# Tuning an antibody Fv against ribosomal protein eL30

The target is the eukaryotic large ribosomal subunit protein eL30: MAPVKSQESINQKLALVIKSGKYTLGYKSTVKSLRQGKSKLIIIAANTPVLRKSELEYYAMLSKTKVYYFQGGNNELGTAVGKLFRVGVVSILEAGDSDILTTLA

The starting Fv, numbered sequentially along each chain: VH: QVQLQQSGAELVRPGASVTLSCKASGYTYTFFVIHWVKQTPVHGLEWIGTILPKRGYTAYNQKFKGKAILTAGKSSSTAYMELRSLTSEDSAVYYCTGQEGFKFYWGQGTLVTVSA VL: DVVMTQTPLSLPVSLGDQASISCRSSQSIPPDNLFNLLHWYLQKPGQSPNLLIYKISNRASGVPDRFSGSGSGTDFTLKISRVEAEDLGVYFCSQLRPFSITFGGGTKLEIK

All structures and binding effects here are computed, so however plausible, they remain unmeasured predictions.

## Step 1: heavy-chain F31H/F102W, light-chain F35V

Heavy-chain Phe31 rests against target Glu57, Val67 and Tyr69, heavy-chain Phe102 against target Leu62, and light-chain Phe35 against target Arg35 and Tyr59. With these substitutions in place, the binder appears to fall far below the baseline, the starting Fv. It cannot be docked reliably, and no single substitution can be blamed.

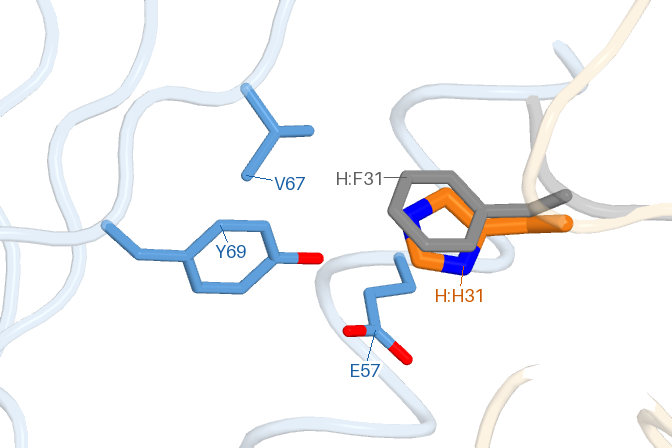
Heavy-chain F31H laid onto the earlier pose near target Glu57, Val67 and Tyr69, with the old side chain gray, the new one orange and the target blue. The close-ups each come from a single predicted structure, whose polar contacts are dashed; the text counts only contacts that most of the models share.

## Step 2: heavy-chain R55K

Arg55, in CDR-H2, forms a salt bridge with target Glu57 but also presses against the like-charged Lys53. The R55K change seems to hurt predicted binding. Lysine keeps both the bridge and the repulsion, while heavy-chain Phe31 loses target Val67 and heavy-chain Val33 loses target Tyr58. That looser packing may be the cost.

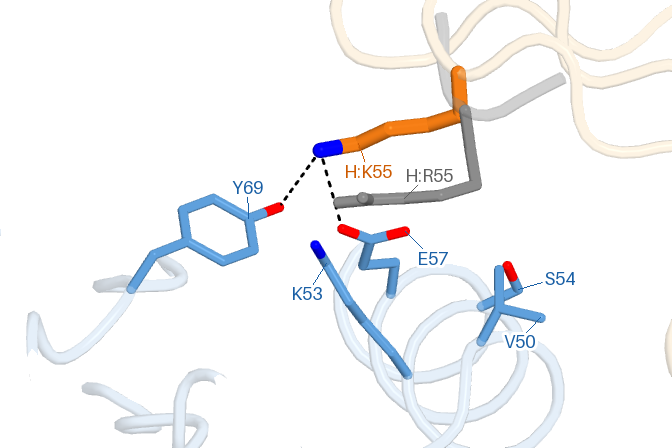
Heavy-chain R55K near target Lys53, Ser54 and Glu57.

## Step 3: heavy-chain R55G, light-chain D32E/F99R

Heavy-chain Arg55 lies between target Lys53 and Glu57, light-chain Asp32 pairs with target Arg35, and light-chain Phe99 covers target Ser54, Glu55 and Tyr58. Evaluated together, these substitutions help computed binding and become the baseline.

Gly55 and Glu32 give up the old salt bridges and only graze the target, but Arg99 makes a new one with target Glu55. Heavy-chain Leu52 reaches target Glu57, and heavy-chain Tyr57 trades target Leu51 for Glu55 and a backbone hydrogen bond with Ser54. The new charge pair and relief from Lys53 could both contribute.

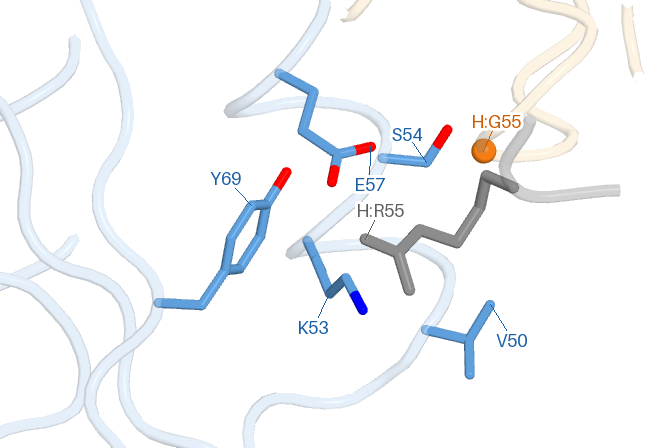
Heavy-chain R55G near target Val50, Lys53, Ser54 and Glu57.

## Step 4: heavy-chain V33L/L52V/G56M

Val33 contacts target Tyr58 and Met61, Leu52 contacts target Glu57 and Tyr58, and Gly56 skims target Ser54. Here the substitutions sharply lower predicted binding. No dependable pose emerges; reshaping several residues along one helix may spoil the fit.

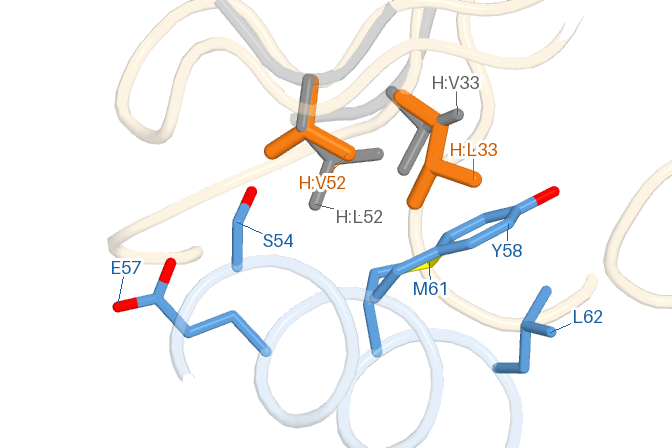
Heavy-chain V33L/L52V laid onto the earlier pose near target Glu57, Tyr58 and Met61.

## Step 5: heavy-chain G55R

Gly55 lightly brushes target Val50 and Ser54, and this substitution restores the original arginine. By the model's reckoning, the G55R variant is a much weaker binder than the baseline, and its placement is uncertain. Arginine was accommodated at the start, so the light-chain substitutions may have shifted the fit, making its bulk or its charge near target Lys53 costlier.

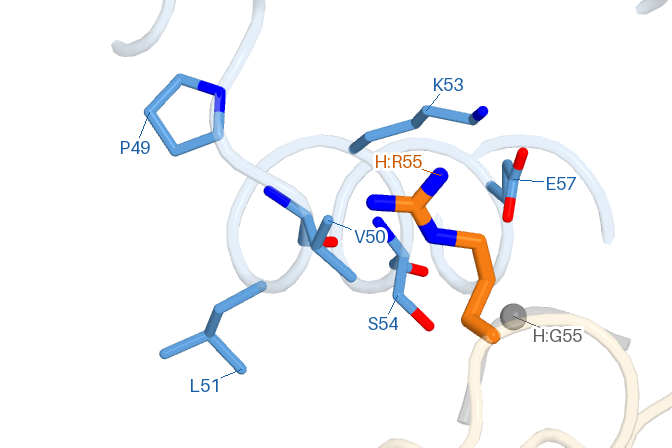
Heavy-chain G55R laid onto the earlier pose near target Val50, Lys53 and Ser54.

## Step 6: heavy-chain Y57F

Tyr57 lies along target Ser54, Glu55 and Tyr58, with a backbone hydrogen bond to Ser54. With Y57F in place, the modelled binder appears to underperform the baseline badly and finds no settled position. Only a hydroxyl is removed, and the contacts do not explain the drop.

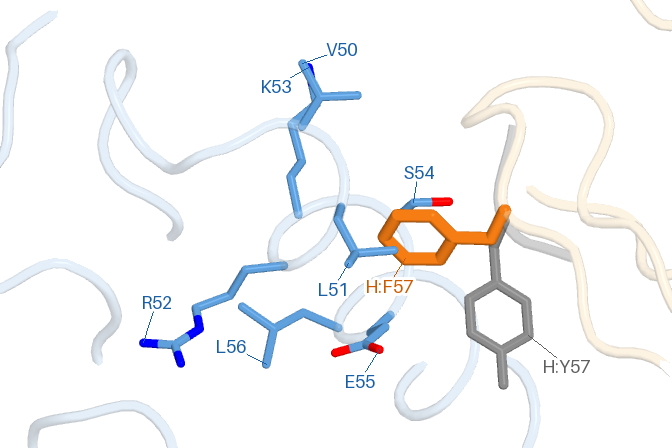
Heavy-chain Y57F laid onto the earlier pose near target Leu51, Ser54 and Glu55.

## Step 7: heavy-chain Y29H/F31L/T50I

In CDR-H1, Tyr29 grazes target Lys64 and Phe31 meets target Glu57 and Val67, while Thr50 in CDR-H2 just reaches target Tyr58. The combined change seems to hurt predicted binding severely. Without a trustworthy complex, the cause cannot be traced.

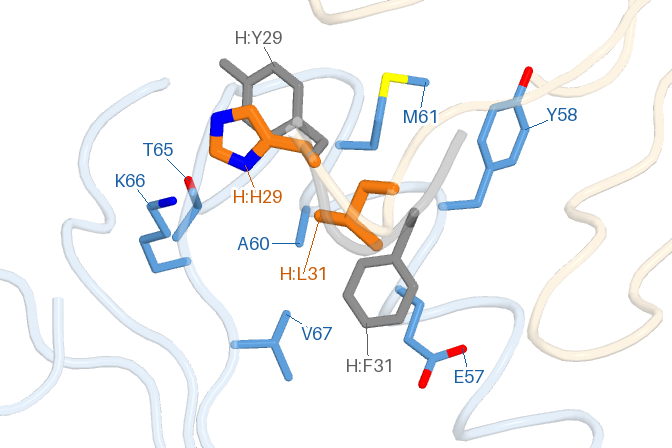
Heavy-chain Y29H/F31L laid onto the earlier pose near target Glu57, Met61 and Val67.

## Step 8: heavy-chain G101L

Gly101, in CDR-H3, makes glancing contact with target Met61 and Lys64. When evaluated, G101L greatly hurts computed binding and leaves the docking unresolved. Leucine may not fit, or the loop may need backbone angles that glycine adopts more easily.

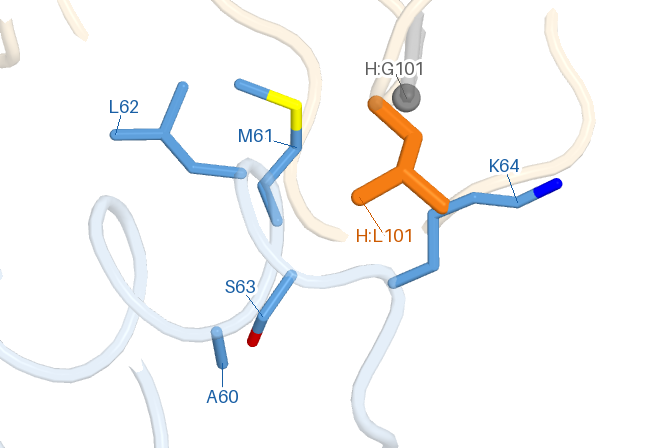
Heavy-chain G101L laid onto the earlier pose near target Met61 and Lys64.

## Step 9: heavy-chain L52W

Leu52 sits against target Glu57 and Tyr58. Here L52W lowers predicted binding steeply. Tryptophan keeps Glu57 but loses Tyr58, and heavy-chain Tyr57 loses its hydrogen bond with target Ser54. The large ring probably pushes CDR-H2 out of position.

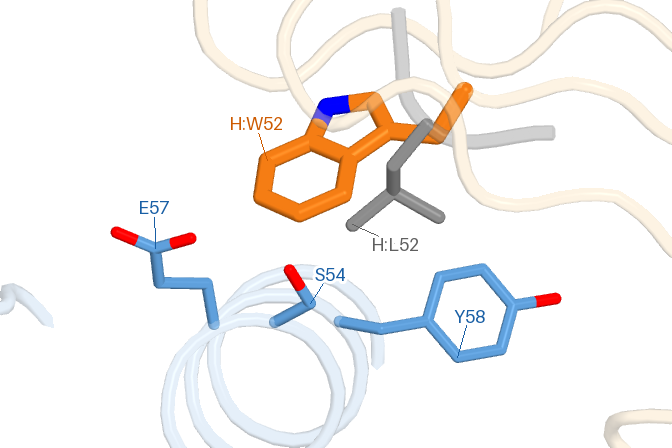
Heavy-chain L52W near target Ser54, Glu57 and Tyr58.

## Step 10: heavy-chain L52G

This substitution removes the same leucine side chain from target Glu57 and Tyr58. By the model's reckoning, the L52G variant binds far more weakly than the baseline, with no convincing pose. Taken with tryptophan, this suggests a space suited to a medium-sized hydrophobic group.

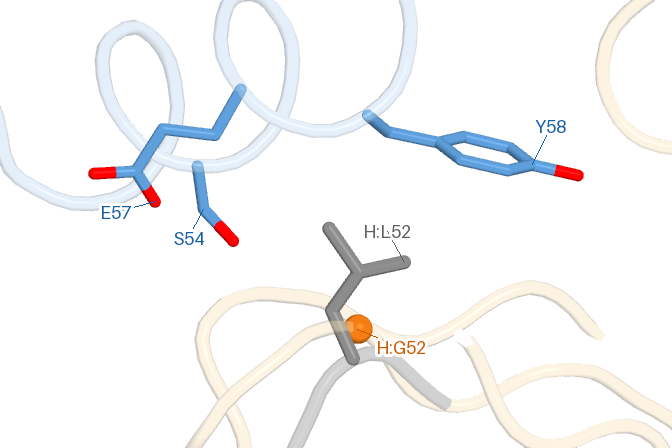
Heavy-chain L52G laid onto the earlier pose near target Ser54, Glu57 and Tyr58.

## Step 11: light-chain N33D

Asn33, in CDR-L1, lies against target Arg35. With N33D in place, the binder is predicted to outbind the baseline, and the substitution is kept. Aspartate retains the contact and adds a salt bridge. Having nearly the same shape as asparagine, it probably supplies the complementary charge without disturbing the loop.

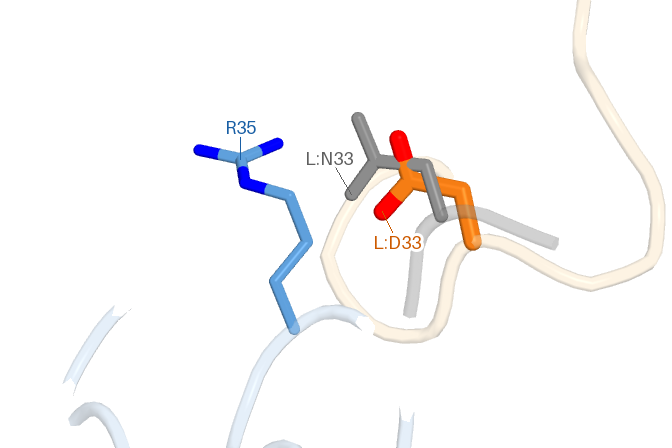
Light-chain N33D beside target Arg35.

## Step 12: heavy-chain F31V/T50E, light-chain P98N

Heavy-chain Phe31 touches target Glu57, and heavy-chain Thr50 skims target Tyr58. Light-chain Pro98, in CDR-L3, nestles among target Tyr58, Tyr59 and Leu62 and makes a backbone hydrogen bond with Tyr58. The change seems to hurt predicted binding heavily.

Val31 shifts to target Met61, while Glu50 and Asn98 hold no stable contact. Heavy-chain Leu52 and Tyr57 both lose target Tyr58, and new contacts elsewhere evidently do not compensate. Disrupted packing around Tyr58 is a likely cause, though the substitutions cannot be separated.

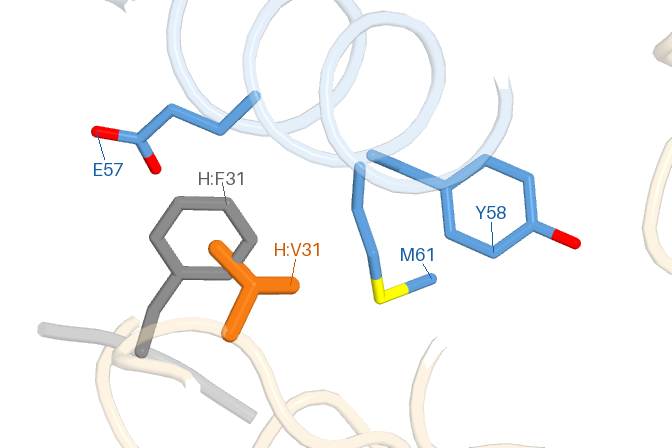
Heavy-chain F31V near target Glu57, Tyr58 and Met61.

## Step 13: light-chain P98F

Now only Pro98 is replaced, at its site among target Tyr58, Tyr59 and Leu62. On evaluation, P98F greatly hurts computed binding, and no clear binding mode remains. Phenylalanine is hydrophobic too, so proline's compact size or its restraint on the backbone probably matters.

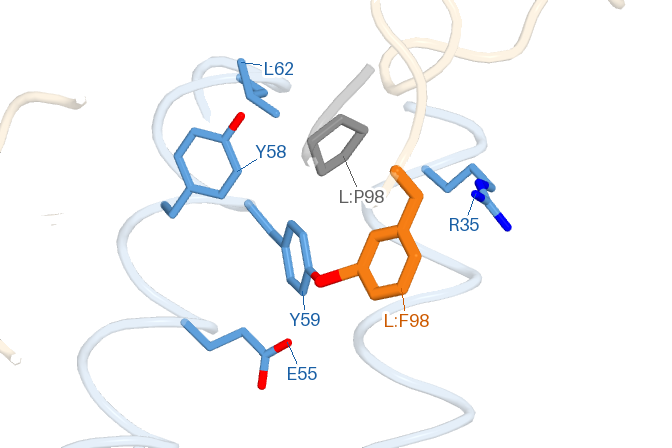
Light-chain P98F laid onto the earlier pose near target Tyr58, Tyr59 and Leu62.

## Step 14: heavy-chain F31S

Phe31 contacts target Glu57 in the baseline. Here F31S keeps predicted binding about steady, and phenylalanine stays. Serine touches target Met61 instead, suggesting that the ring contributes little in this background.

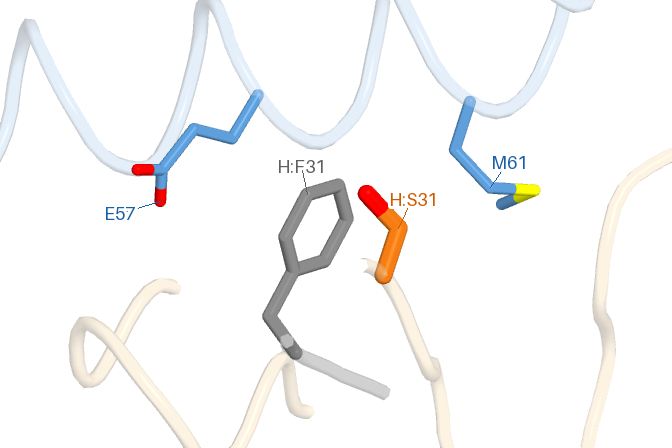
Heavy-chain F31S near target Glu57 and Met61.

## Step 15: heavy-chain Q99E

Gln99, in CDR-H3, leans on target Met61. By the model's reckoning, the Q99E variant is far weaker than the baseline and cannot be placed with confidence. The shape hardly changes, so the likely cost is burying a charge beside a nonpolar side chain.

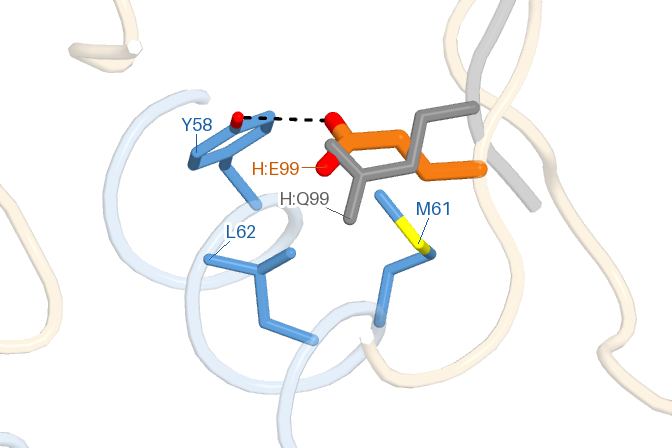
Heavy-chain Q99E near target Tyr58, Met61 and Leu62.

## Step 16: heavy-chain F31S/G55R, light-chain E32S

Heavy-chain Phe31 meets target Glu57, heavy-chain Gly55 brushes target Val50, Leu51 and Ser54, and light-chain Glu32 grazes target Arg35. With these substitutions in place, the modelled binder appears to trail the baseline widely and has no reliable pose. Alone, F31S was neutral and G55R costly, so the arginine is the leading suspect, though E32S may contribute.

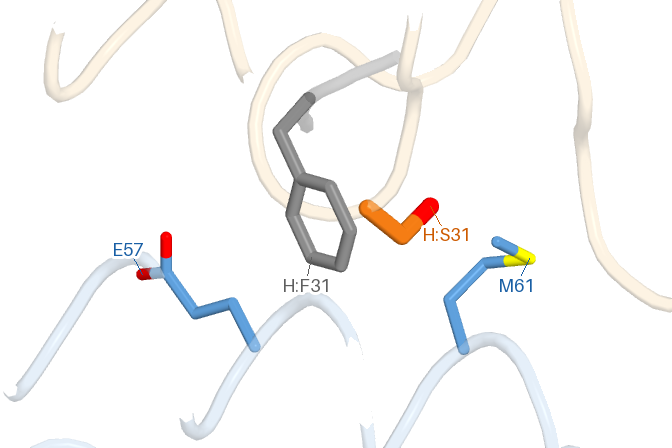
Heavy-chain F31S laid onto the earlier pose near target Glu57 and Met61.

## Step 17: heavy-chain Y57F

Tyr57 lies against target Ser54, Glu55 and Tyr58, now in a baseline carrying light-chain N33D. The Y57F change seems to help predicted binding and is kept. Phenylalanine preserves those contacts and gains a backbone hydrogen bond with target Ser54.

The same substitution fared very poorly in step 6, and only N33D separates the two backgrounds. Its salt bridge may anchor the complex enough for a subtle change to pay off, but the contacts do not establish this.

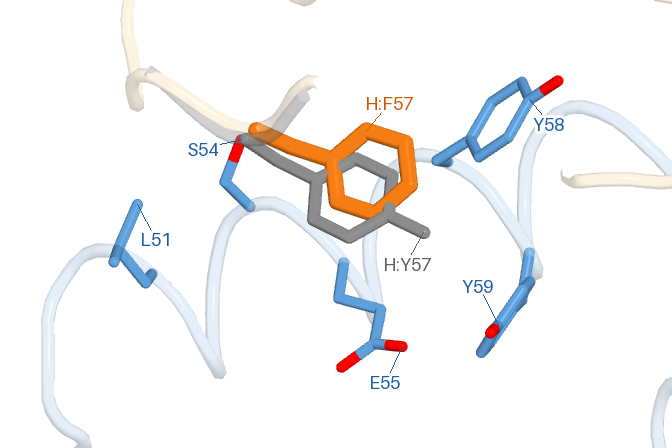
Heavy-chain Y57F near target Ser54, Glu55 and Tyr58.

## The resulting design

The best design carries heavy-chain R55G/Y57F and light-chain D32E/N33D/F99R. It has a confidently modelled interface and is predicted to bind far better than the starting Fv.

Its sequence: VH: QVQLQQSGAELVRPGASVTLSCKASGYTYTFFVIHWVKQTPVHGLEWIGTILPKGGFTAYNQKFKGKAILTAGKSSSTAYMELRSLTSEDSAVYYCTGQEGFKFYWGQGTLVTVSA VL: DVVMTQTPLSLPVSLGDQASISCRSSQSIPPEDLFNLLHWYLQKPGQSPNLLIYKISNRASGVPDRFSGSGSGTDFTLKISRVEAEDLGVYFCSQLRPRSITFGGGTKLEIK

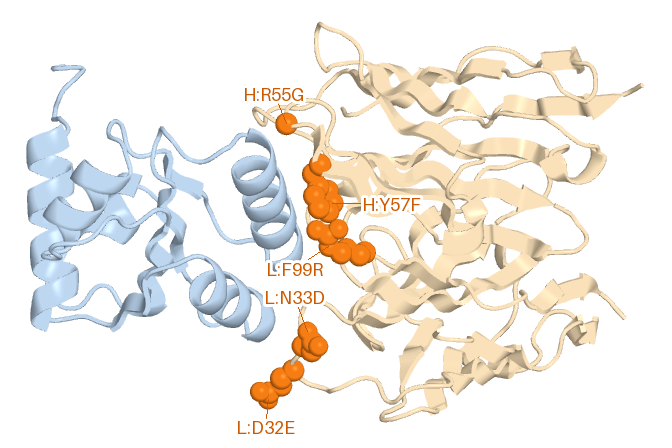
The final complex, with the target pale blue, the binder pale orange and side chains that differ from the start as orange spheres.

## What eL30 wants from a binder

The predictions favor close, largely hydrophobic packing along the target helix from Ser54 to Leu62, centered on Tyr58. Heavy-chain Val33, Thr50, Leu52 and Phe57 surround that tyrosine. Position 52 suits a medium-sized side chain, and position 57 an aromatic ring, with phenylalanine preferred only alongside light-chain Asp33. Compact light-chain Pro98 hydrogen-bonds to target Tyr58 and, with light-chain Phe35, covers target Tyr59 and Leu62. Neutral heavy-chain Gln99 suits target Met61, while heavy-chain position 31 accepts either phenylalanine or serine.

They also favor complementary charges flanking this patch. Light-chain Asp33 pairs with target Arg35, whose backbone hydrogen-bonds to that of light-chain Leu34. Light-chain Arg99 pairs with target Glu55, although its benefit was never isolated.

In this fit, the predictions argue against long basic side chains at heavy-chain 55, a negative charge at heavy-chain 99, much larger or smaller residues at heavy-chain 52, and added bulk at heavy-chain Gly101 or light-chain Pro98.